# Tuning a nanobody against a Parabacteroides transcriptional regulator

The target was a transcriptional regulator from Parabacteroides, or possibly one domain of it. The site was a mostly helical surface with adjoining loops, where charged and hydrophobic side chains lay close together. All structures and binding effects described here were predicted by computation, and none should be taken as an experimental finding.

Target sequence: MVVDEDARLAREVLRGYASLRGETDVIRCKLYSLLLPAYLLLGESDEFDRLHATMRSMLPVIKAGQSRALLLVTLYGCTDSSLYQRMAHELVGPWMEEASPKRSKSVLIRRLRDYDRWFGHGNGDE

Starting nanobody: DVQLVESGGGSVQAGGSLRLSCAASGRIRDFDTLAWFRQAPGKEREFVVAIILPDGYKSYADSVKGRFTISVDNAKDTVYLQMNSLKPEDTAVYYCAAFKIDESADELYEYWGLGTQVTVSS

Predicted complex (target, then binder):
Amino acid sequence: MVVDEDARLAREVLRGYASLRGETDVIRCKLYSLLLPAYLLLGESDEFDRLHATMRSMLPVIKAGQSRALLLVTLYGCTDSSLYQRMAHELVGPWMEEASPKRSKSVLIRRLRDYDRWFGHGNGDE
Amino acid sequence: DVQLVESGGGSVQAGGSLRLSCAASGRIRDFDTLAWFRQAPGKEREFVVAIILPDGYKSYADSVKGRFTISVDNAKDTVYLQMNSLKPEDTAVYYCAAFKIDESADELYEYWGLGTQVTVSS
């Protein structure tokens, strides 16, 4: 779990992106996916709760695709929420049927499977 | 149980401006997200703009960036869409939407208005 997140790197990325103008939803989703696990690992409960609320609030309006999947898989991994698990599988599940998914999709497929295994929700996955 | 009522639609010439309002029957600060969508005849409903209430971040569709602005008035429980530099391509029914996710109840709640027509003539 900790191997995919580095609290030091997350803080450096936050500092860099916080100074950028004209941020896009894609950049924000990438930043949030690094920060939420970092806040969890650091025990920053107030910051975790605030960012969690922000990420949750983006879900209904962010375009269905890799950015929404990144939010969902990250939220699932940090909370073990049945809602985020279900939403993540609805979006990512079709990607598991692709013969040669792109690297970004493959990473999310693997993370979703790893979280299911870690939390004990397995249903025939590796 | 929450009702959203849009107003302010109408006809305007290209280059003009129009301001839409969306009045909520409940407290808008209780939602996670407030948004505007639109649907032109024969097309699928498309995202226009949202405000992410926890941090105030505003997300705009590329086609409206720099021309449209979302805002909220919490005292009046009203969401606004300021539309400037309007184009014929902006002609659509505009829908106000509010969203709340309750992960403990395993629910996504969506509330939609009935829409207001915007027509932009050249």
């Amino acid at each position: 779990m900790v191997v995919d997140e580095d609290a030091r790197l997350a803080r450096e990325v936050l500092r860099g992106y916080a100074s950028l103008r004209g941020e896009t939803d894609v950049i924000r989703c990438k930043l949030y996916s690094l920060l939420l696990p970092a806040y969890l690992l650091l025990g920053e409960s107030d910051e975790f709760d605030r960012l969690h609320a922000t990420m949750r609030s983006m879900l209904p309006v962010i375009k269905a695709g890799q950015s929404r999947a990144l939010l969902l898989v990250t939220l699932y991994g940090c909370t073990d929420s049945s809602l985020y698990q279900r939403m993540a599988h609805e979006l990512v599940g079709p990607w598991m049927e692709e013969a040669s998914p792109k690297r970004s999709k493959s990473v999310l497929i693997r993370r979703l499977r790893d979280y299911d295994r870690w939390f004990g929700h397995g249903n025939g996955d590796e | 149980d929450v009702q959203l009522v849009e107003s302010g639609g109408g006809s305007v010439q290209a280059g003009g401006s129009l301001r839409l309002s969306c009045a909520a029957s409940g407290r808008i600060r209780d939602f996670d997200t407030l948004a505007w969508f639109r649907q032109a005849p024969g097309k699928e409903r498309e995202f226009v703009v949202a405000i992410i209430l926890p941090d105030g971040y505003k997300s705009y569709a590329d086609s409206v960036k720099g021309r449209f602005t979302i805002s909220v008035d919490n005292a009046k429980d009203t969401v606004y869409l300021q539309m400037n530099s309007l184009k014929p391509e902006d002609t659509a029914v505009y829908y106000c939407a509010a969203f709340k996710i309750d992960e403990s109840a395993d629910e996504l709640y969506e509330y939609w208005g009935l829409g207001t027509q915007v027509t932009v003539s050249s």

Residues are numbered sequentially along each chain, without an antibody numbering scheme. In the starting model, the binder's CDR1 lay against target Arg56 and Ser57, while CDR2 reached from that helix across to target Asp25 and Arg28. CDR3 ran from target Pro60 and Val61 to the helix carrying Leu83 and Arg86. Each trial made one mutation in the parent sequence, meaning the best design up to that point, and was compared with it.

## CDR2 along the target helices

With S59T, the binder was expected to bind more tightly. Binder Ser59 in CDR2 had hydrogen-bonded to target Asp25, and threonine kept that bond, so the contacts alone did not explain the gain. Threonine is branched at its beta carbon and may have held the hydroxyl more steadily toward the carboxylate. The mutation became part of the parent sequence.

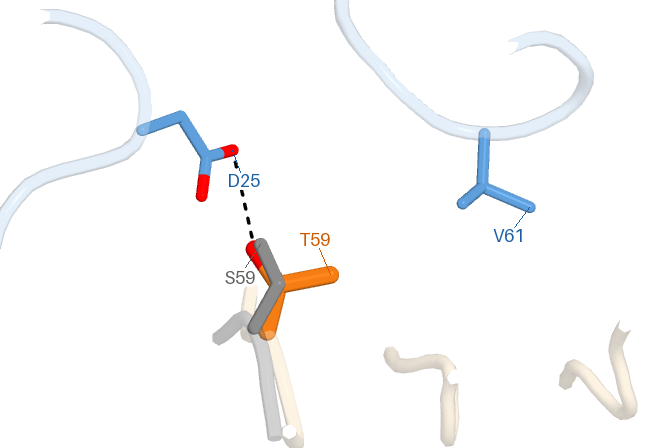
S59T beside target Asp25 and Val61, with the old side chain in gray, the new one in orange and target residues in blue. Throughout, dashed lines are the polar contacts of just the one model drawn; the text follows the consensus of the predictions, so the two can differ.

Let's talk about P54A. It was predicted to hurt binding to the target. Binder Pro54 had rested against target Ala53, Thr54 and Ser57, whereas alanine reached only Ala53. The neighboring binder Asp55 picked up a hydrogen bond to target Thr54, apparently too little to compensate. The proline ring probably supplied useful surface against the helix and may also have stiffened the CDR2 turn, and it stayed in the parent sequence.

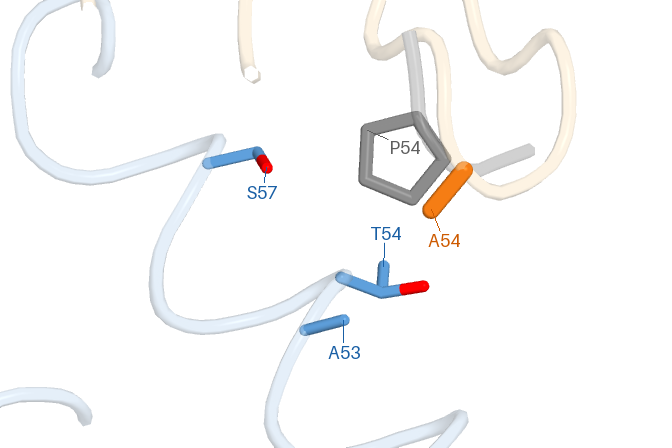
P54A with target Ala53, Thr54 and Ser57.

Introducing D55H into the binder sharply decreased its predicted affinity. Binder Asp55 had only grazed target Arg28, Tyr32 and Thr54, yet with histidine there the nanobody could no longer be placed reliably on the target. Such light contacts did not account for so large a loss. One possibility is that a negative charge near target Arg28 mattered even without a close pairing. Aspartate was retained.

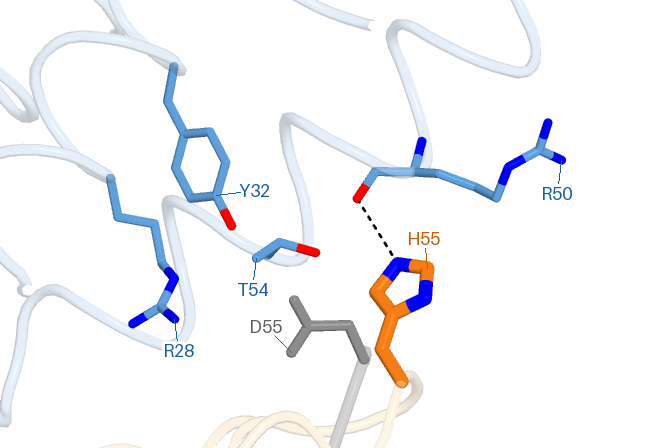
D55H among target Arg28, Tyr32, Arg50 and Thr54.

## The aspartates of CDR3

With D102L, the nanobody was expected to bind less tightly. Neither binder Asp102 nor its leucine replacement made a lasting contact with the target, so the interface offered no direct explanation. Aspartate may have suited the solvent exposure or shape of the loop better than a greasy side chain did. The mutation was dropped.

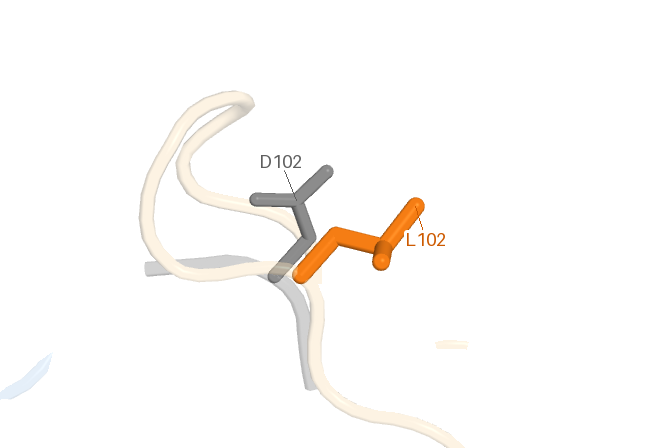
D102L, with no target residue near enough to be drawn.

Next, consider D106F. In the prediction, it hurt binding badly. Binder Asp106 had formed a salt bridge with target Arg86 and sat against target Leu83, hydrogen-bonding to its backbone. The phenylalanine variant gave no dependable bound arrangement. A phenyl ring can replace neither the charge nor the hydrogen-bonding oxygens of a carboxylate, so the mutation probably removed an anchor at this end of the site. The parent sequence kept Asp106.

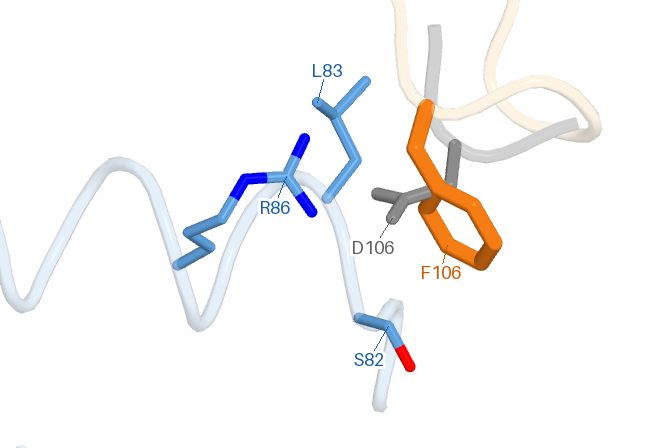
D106F alongside target Ser82, Leu83 and Arg86.

## Around target Arg28, Arg56 and Pro60

Introducing Y57R into CDR2 greatly decreased the computed affinity. Binder Tyr57 had hydrogen-bonded to target Asp25 while lying against target Arg28. With arginine, the modelled complex was too uncertain for new contacts to be read. Losing the aromatic ring and bringing a positive charge up to target Arg28 were both plausible causes, and the mutation was not kept.

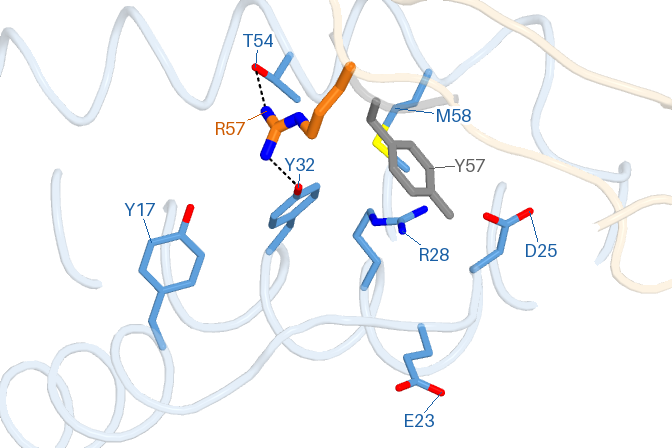
Y57R with nearby target residues, including Glu23, Asp25, Arg28 and Tyr32.

With D32Y, binding was expected to be far weaker. Binder Asp32 in CDR1 had paired with target Arg56 in a salt bridge, touched target Ser57 and hydrogen-bonded to that serine through its own backbone. No trustworthy placement emerged for the tyrosine variant. A small acid probably suited this close approach to a basic residue much better than a bulky neutral ring, and Asp32 remained.

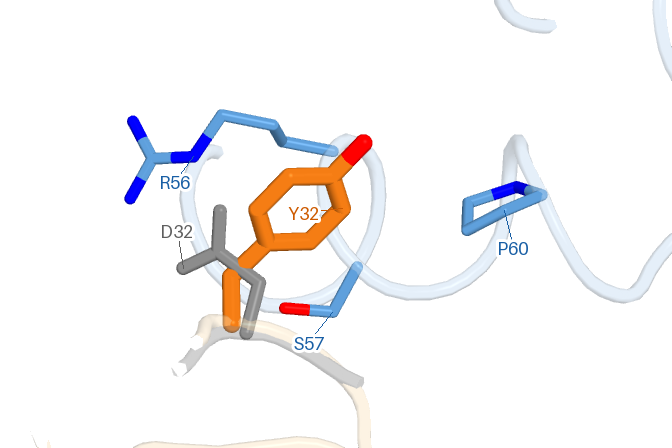
D32Y next to target Arg56, Ser57 and Pro60.

Let's turn to F99L. It was predicted to damage binding severely. Binder Phe99 in CDR3 had covered target Pro60 and Val61, a nonpolar patch on a loop, and the leucine variant had no well-defined binding mode. Since leucine is also hydrophobic, the result suggested that this patch needed the reach or flat face of the ring as well. The parent sequence was unchanged.

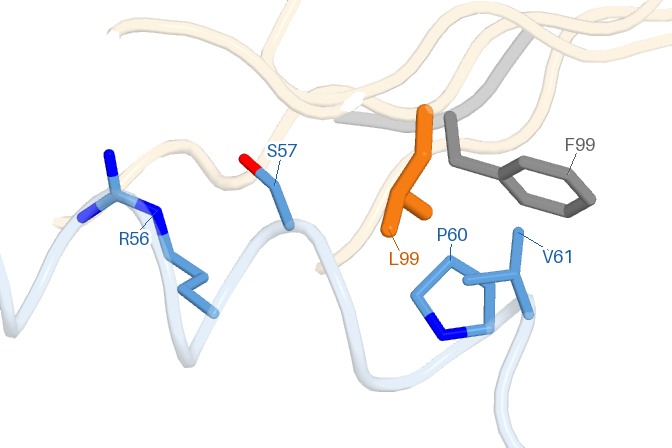
F99L near target Arg56, Ser57, Pro60 and Val61.

## CDR2 facing target Asp25

Introducing T59Y lowered the binder's predicted affinity for the target. Binder Thr59 had hydrogen-bonded to target Asp25, whereas tyrosine merely leaned against it. Tyrosine carries a hydroxyl too, but much farther from the backbone. Serine and threonine had both made the bond, which suggested that the spacing called for a short side chain. Threonine stayed.

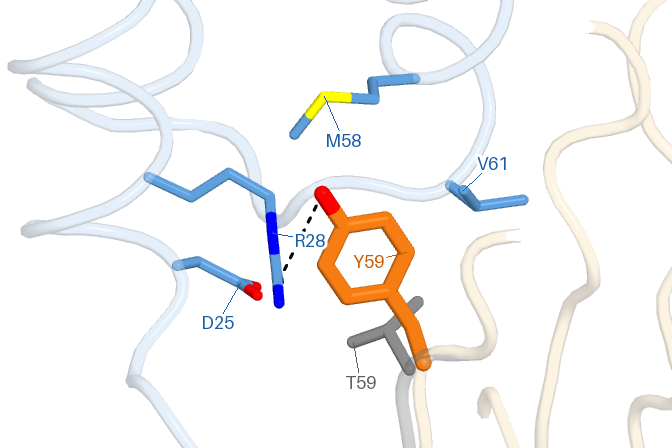
T59Y with target Asp25, Arg28, Met58 and Val61.

With I52Y, the binder was expected to hold the target more tightly. Binder Ile52 had made packing contacts with target Thr54, Ser57 and Met58. Tyrosine gave up Thr54, kept the other two, and extended to target Val61 and Asp25, forming a hydrogen bond with the latter.

The surrounding contacts shifted as well. Binder Tyr57 traded its hydrogen bond to target Asp25 for one to the backbone of target Glu23, and binder Asp55 gained a salt bridge with target Arg28. Binder Asp32 lost its backbone hydrogen bond to target Ser57. Tyrosine probably suited position 52 because its ring could cover nonpolar surface while its hydroxyl reached the acid, although the rearranged neighbors may have contributed. I52Y joined S59T in the parent sequence.

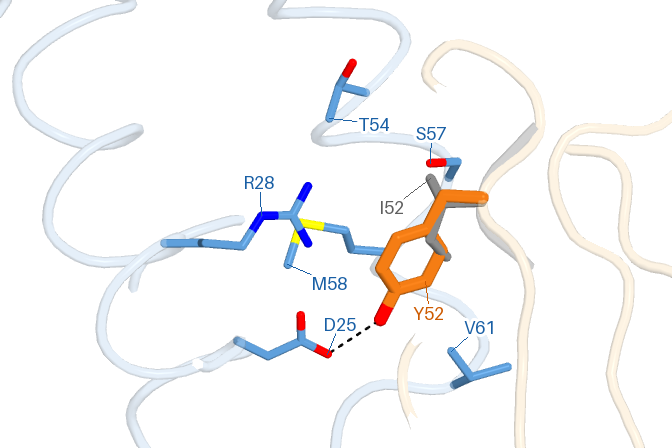
I52Y among target Asp25, Arg28, Thr54, Ser57, Met58 and Val61.

Let's look at Y57R in this new background. It hurt predicted binding. Arginine still lay against target Arg28, but that put two positive charges close together, and the hydrogen bond to the backbone of target Glu23 was gone. Binder Asp55 also lost its salt bridge to target Arg28, and binder Tyr52 its packing against target Asp25. These changes fitted the idea of charge repulsion disturbing the local network, and Tyr57 was kept.

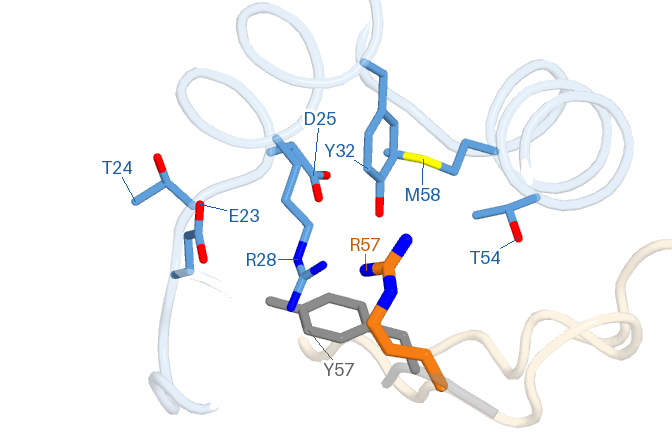
Y57R and surrounding target residues, including Glu23, Thr24, Asp25 and Arg28.

## CDR3 facing target Leu83 and Tyr84

Introducing E103L into the binder increased its predicted affinity. In the parent sequence at this stage, binder Glu103 had hydrogen-bonded to target His52 and Tyr84, formed a salt bridge with target Arg56 and rested against Tyr84. Leucine surrendered all the polar interactions and settled against both target Leu83 and Tyr84. Meanwhile, binder Asp32 gained packing against target Arg56.

Polar contacts can be worth less than they appear, because a charged group must shed water to make them. Burying leucine against two largely nonpolar side chains may have been the better bargain, especially as target Arg56 still had an acidic partner in binder Asp32. E103L was carried forward.

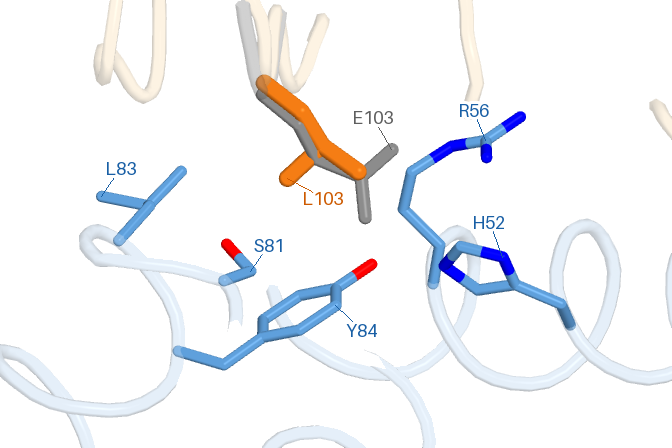
E103L with target His52, Arg56, Ser81, Leu83 and Tyr84.

## Either side of the CDR2 turn

With L53V, the nanobody was expected to bind about as tightly as before. Binder Leu53 had no persistent target contact, and valine only brushed target Ser57. Exchanging one aliphatic side chain for another apparently mattered little at the fringe of the interface. The parent sequence kept leucine.

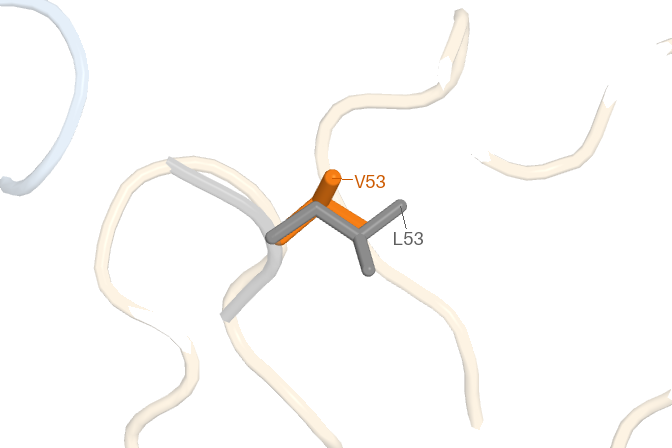
L53V, with no target residue close enough to appear.

Now take Y57R with binder Leu103 in place. It was predicted to weaken binding. This time arginine formed a salt bridge with target Asp25, but it remained pressed against the like charge of target Arg28 and lacked tyrosine's bond to the target Glu23 backbone. Binder Tyr52 lost both its hydrogen bond and its packing with target Asp25, and binder Asp55 lost its salt bridge to target Arg28. The new ion pair seemed to cost more than it supplied, so the mutation was set aside.

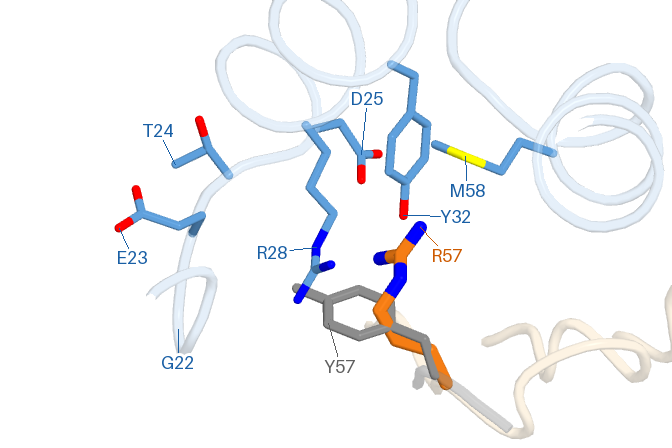
Y57R with target neighbors including Gly22, Glu23, Asp25 and Arg28.

## Around target Val61

Introducing F99P cut the computed affinity steeply. Binder Phe99 had spanned target Pro60 and Val61, while proline touched only Pro60. Packing was also lost between binder Asp32 and target Arg56, and between binder Tyr52 and target Asp25. Proline may have distorted CDR3, but leucine had also fared very poorly here, so loss of the large aromatic ring was the simplest shared explanation. Phe99 stayed.

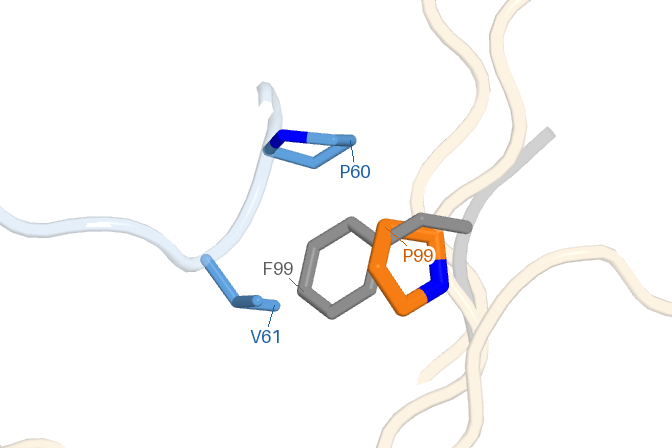
F99P beside target Pro60 and Val61.

With the reversion Y52I, the binder was expected to bind less tightly. Isoleucine returned to target Thr54, Ser57 and Met58 and no longer reached Asp25 or Val61. Binder Tyr57 recovered its hydrogen bond to target Asp25, and binder Asp55 came to rest against target Thr54. Binder Asp32 regained its backbone bond to target Ser57 but lost its packing against target Arg56. The restored contacts apparently could not replace those of tyrosine, which agreed with the earlier trial at this position. Tyr52 was retained.

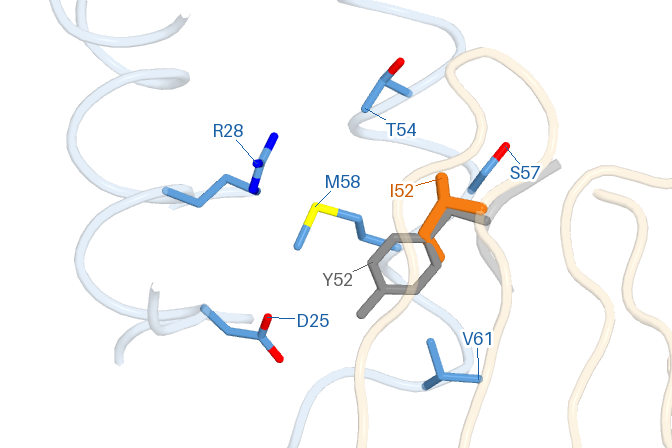
Y52I among target Asp25, Arg28, Thr54, Ser57, Met58 and Val61.

## CDR3 near target His52 and Tyr84

Let's talk about L103Y. It hurt predicted binding by a wide margin. Binder Leu103 had contacted target Leu83 and Tyr84, whereas tyrosine lay against target His52 and Tyr84. Of glutamate, leucine and tyrosine, only leucine engaged target Leu83, which suggested that this spot favored a compact aliphatic shape over a longer, rigid ring. The mutation was not adopted.

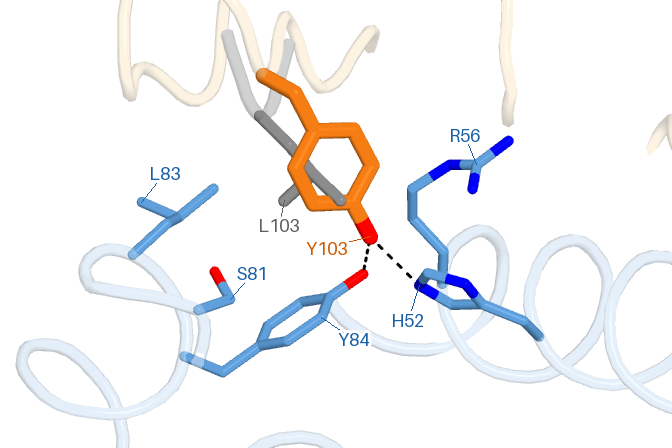
L103Y with target His52, Arg56, Ser81, Leu83 and Tyr84.

## The interface as a whole

The best design was I52Y/S59T/E103L, which was predicted to bind far better than the starting nanobody.

Final sequence: DVQLVESGGGSVQAGGSLRLSCAASGRIRDFDTLAWFRQAPGKEREFVVAIYLPDGYKTYADSVKGRFTISVDNAKDTVYLQMNSLKPEDTAVYYCAAFKIDLSADELYEYWGLGTQVTVSS

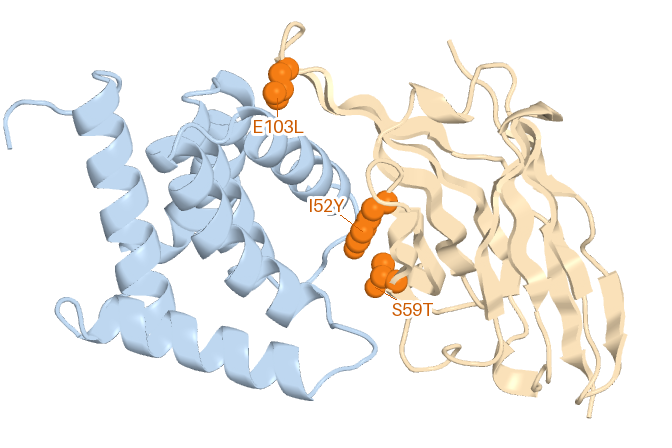
The whole final complex, with the target in pale blue, the binder in pale orange and the side chains of I52Y/S59T/E103L as orange spheres.

Around target Asp25 and Arg28, the predictions favored a cooperative set of CDR2 side chains. Binder Tyr52 and the short Thr59 offered hydroxyls to the aspartate, while binder Asp55 and Tyr57 met the arginine with an opposite charge and a neutral ring. Elsewhere, they favored small acids at binder positions 32 and 106, opposite target Arg56 and Arg86.

On the nonpolar surfaces, shape appeared to matter. The preferred binder residues were Pro54 against the target helix, Phe99 over target Pro60 and Val61, and Leu103 against target Leu83 and Tyr84. Binder Thr33, Phe37, Phe47 and Ala50 also surrounded target Val61, and binder Ile101 touched target Arg56, Leu59 and Pro60, but no trial tested those positions.

The predictions argued against arginine at binder position 57, rings in place of the acids at 32, 55 and 106, smaller residues at 54 and 99, and tyrosine at 59 or 103. They also disfavored leucine at 102, even though that position had no steady contact with the target.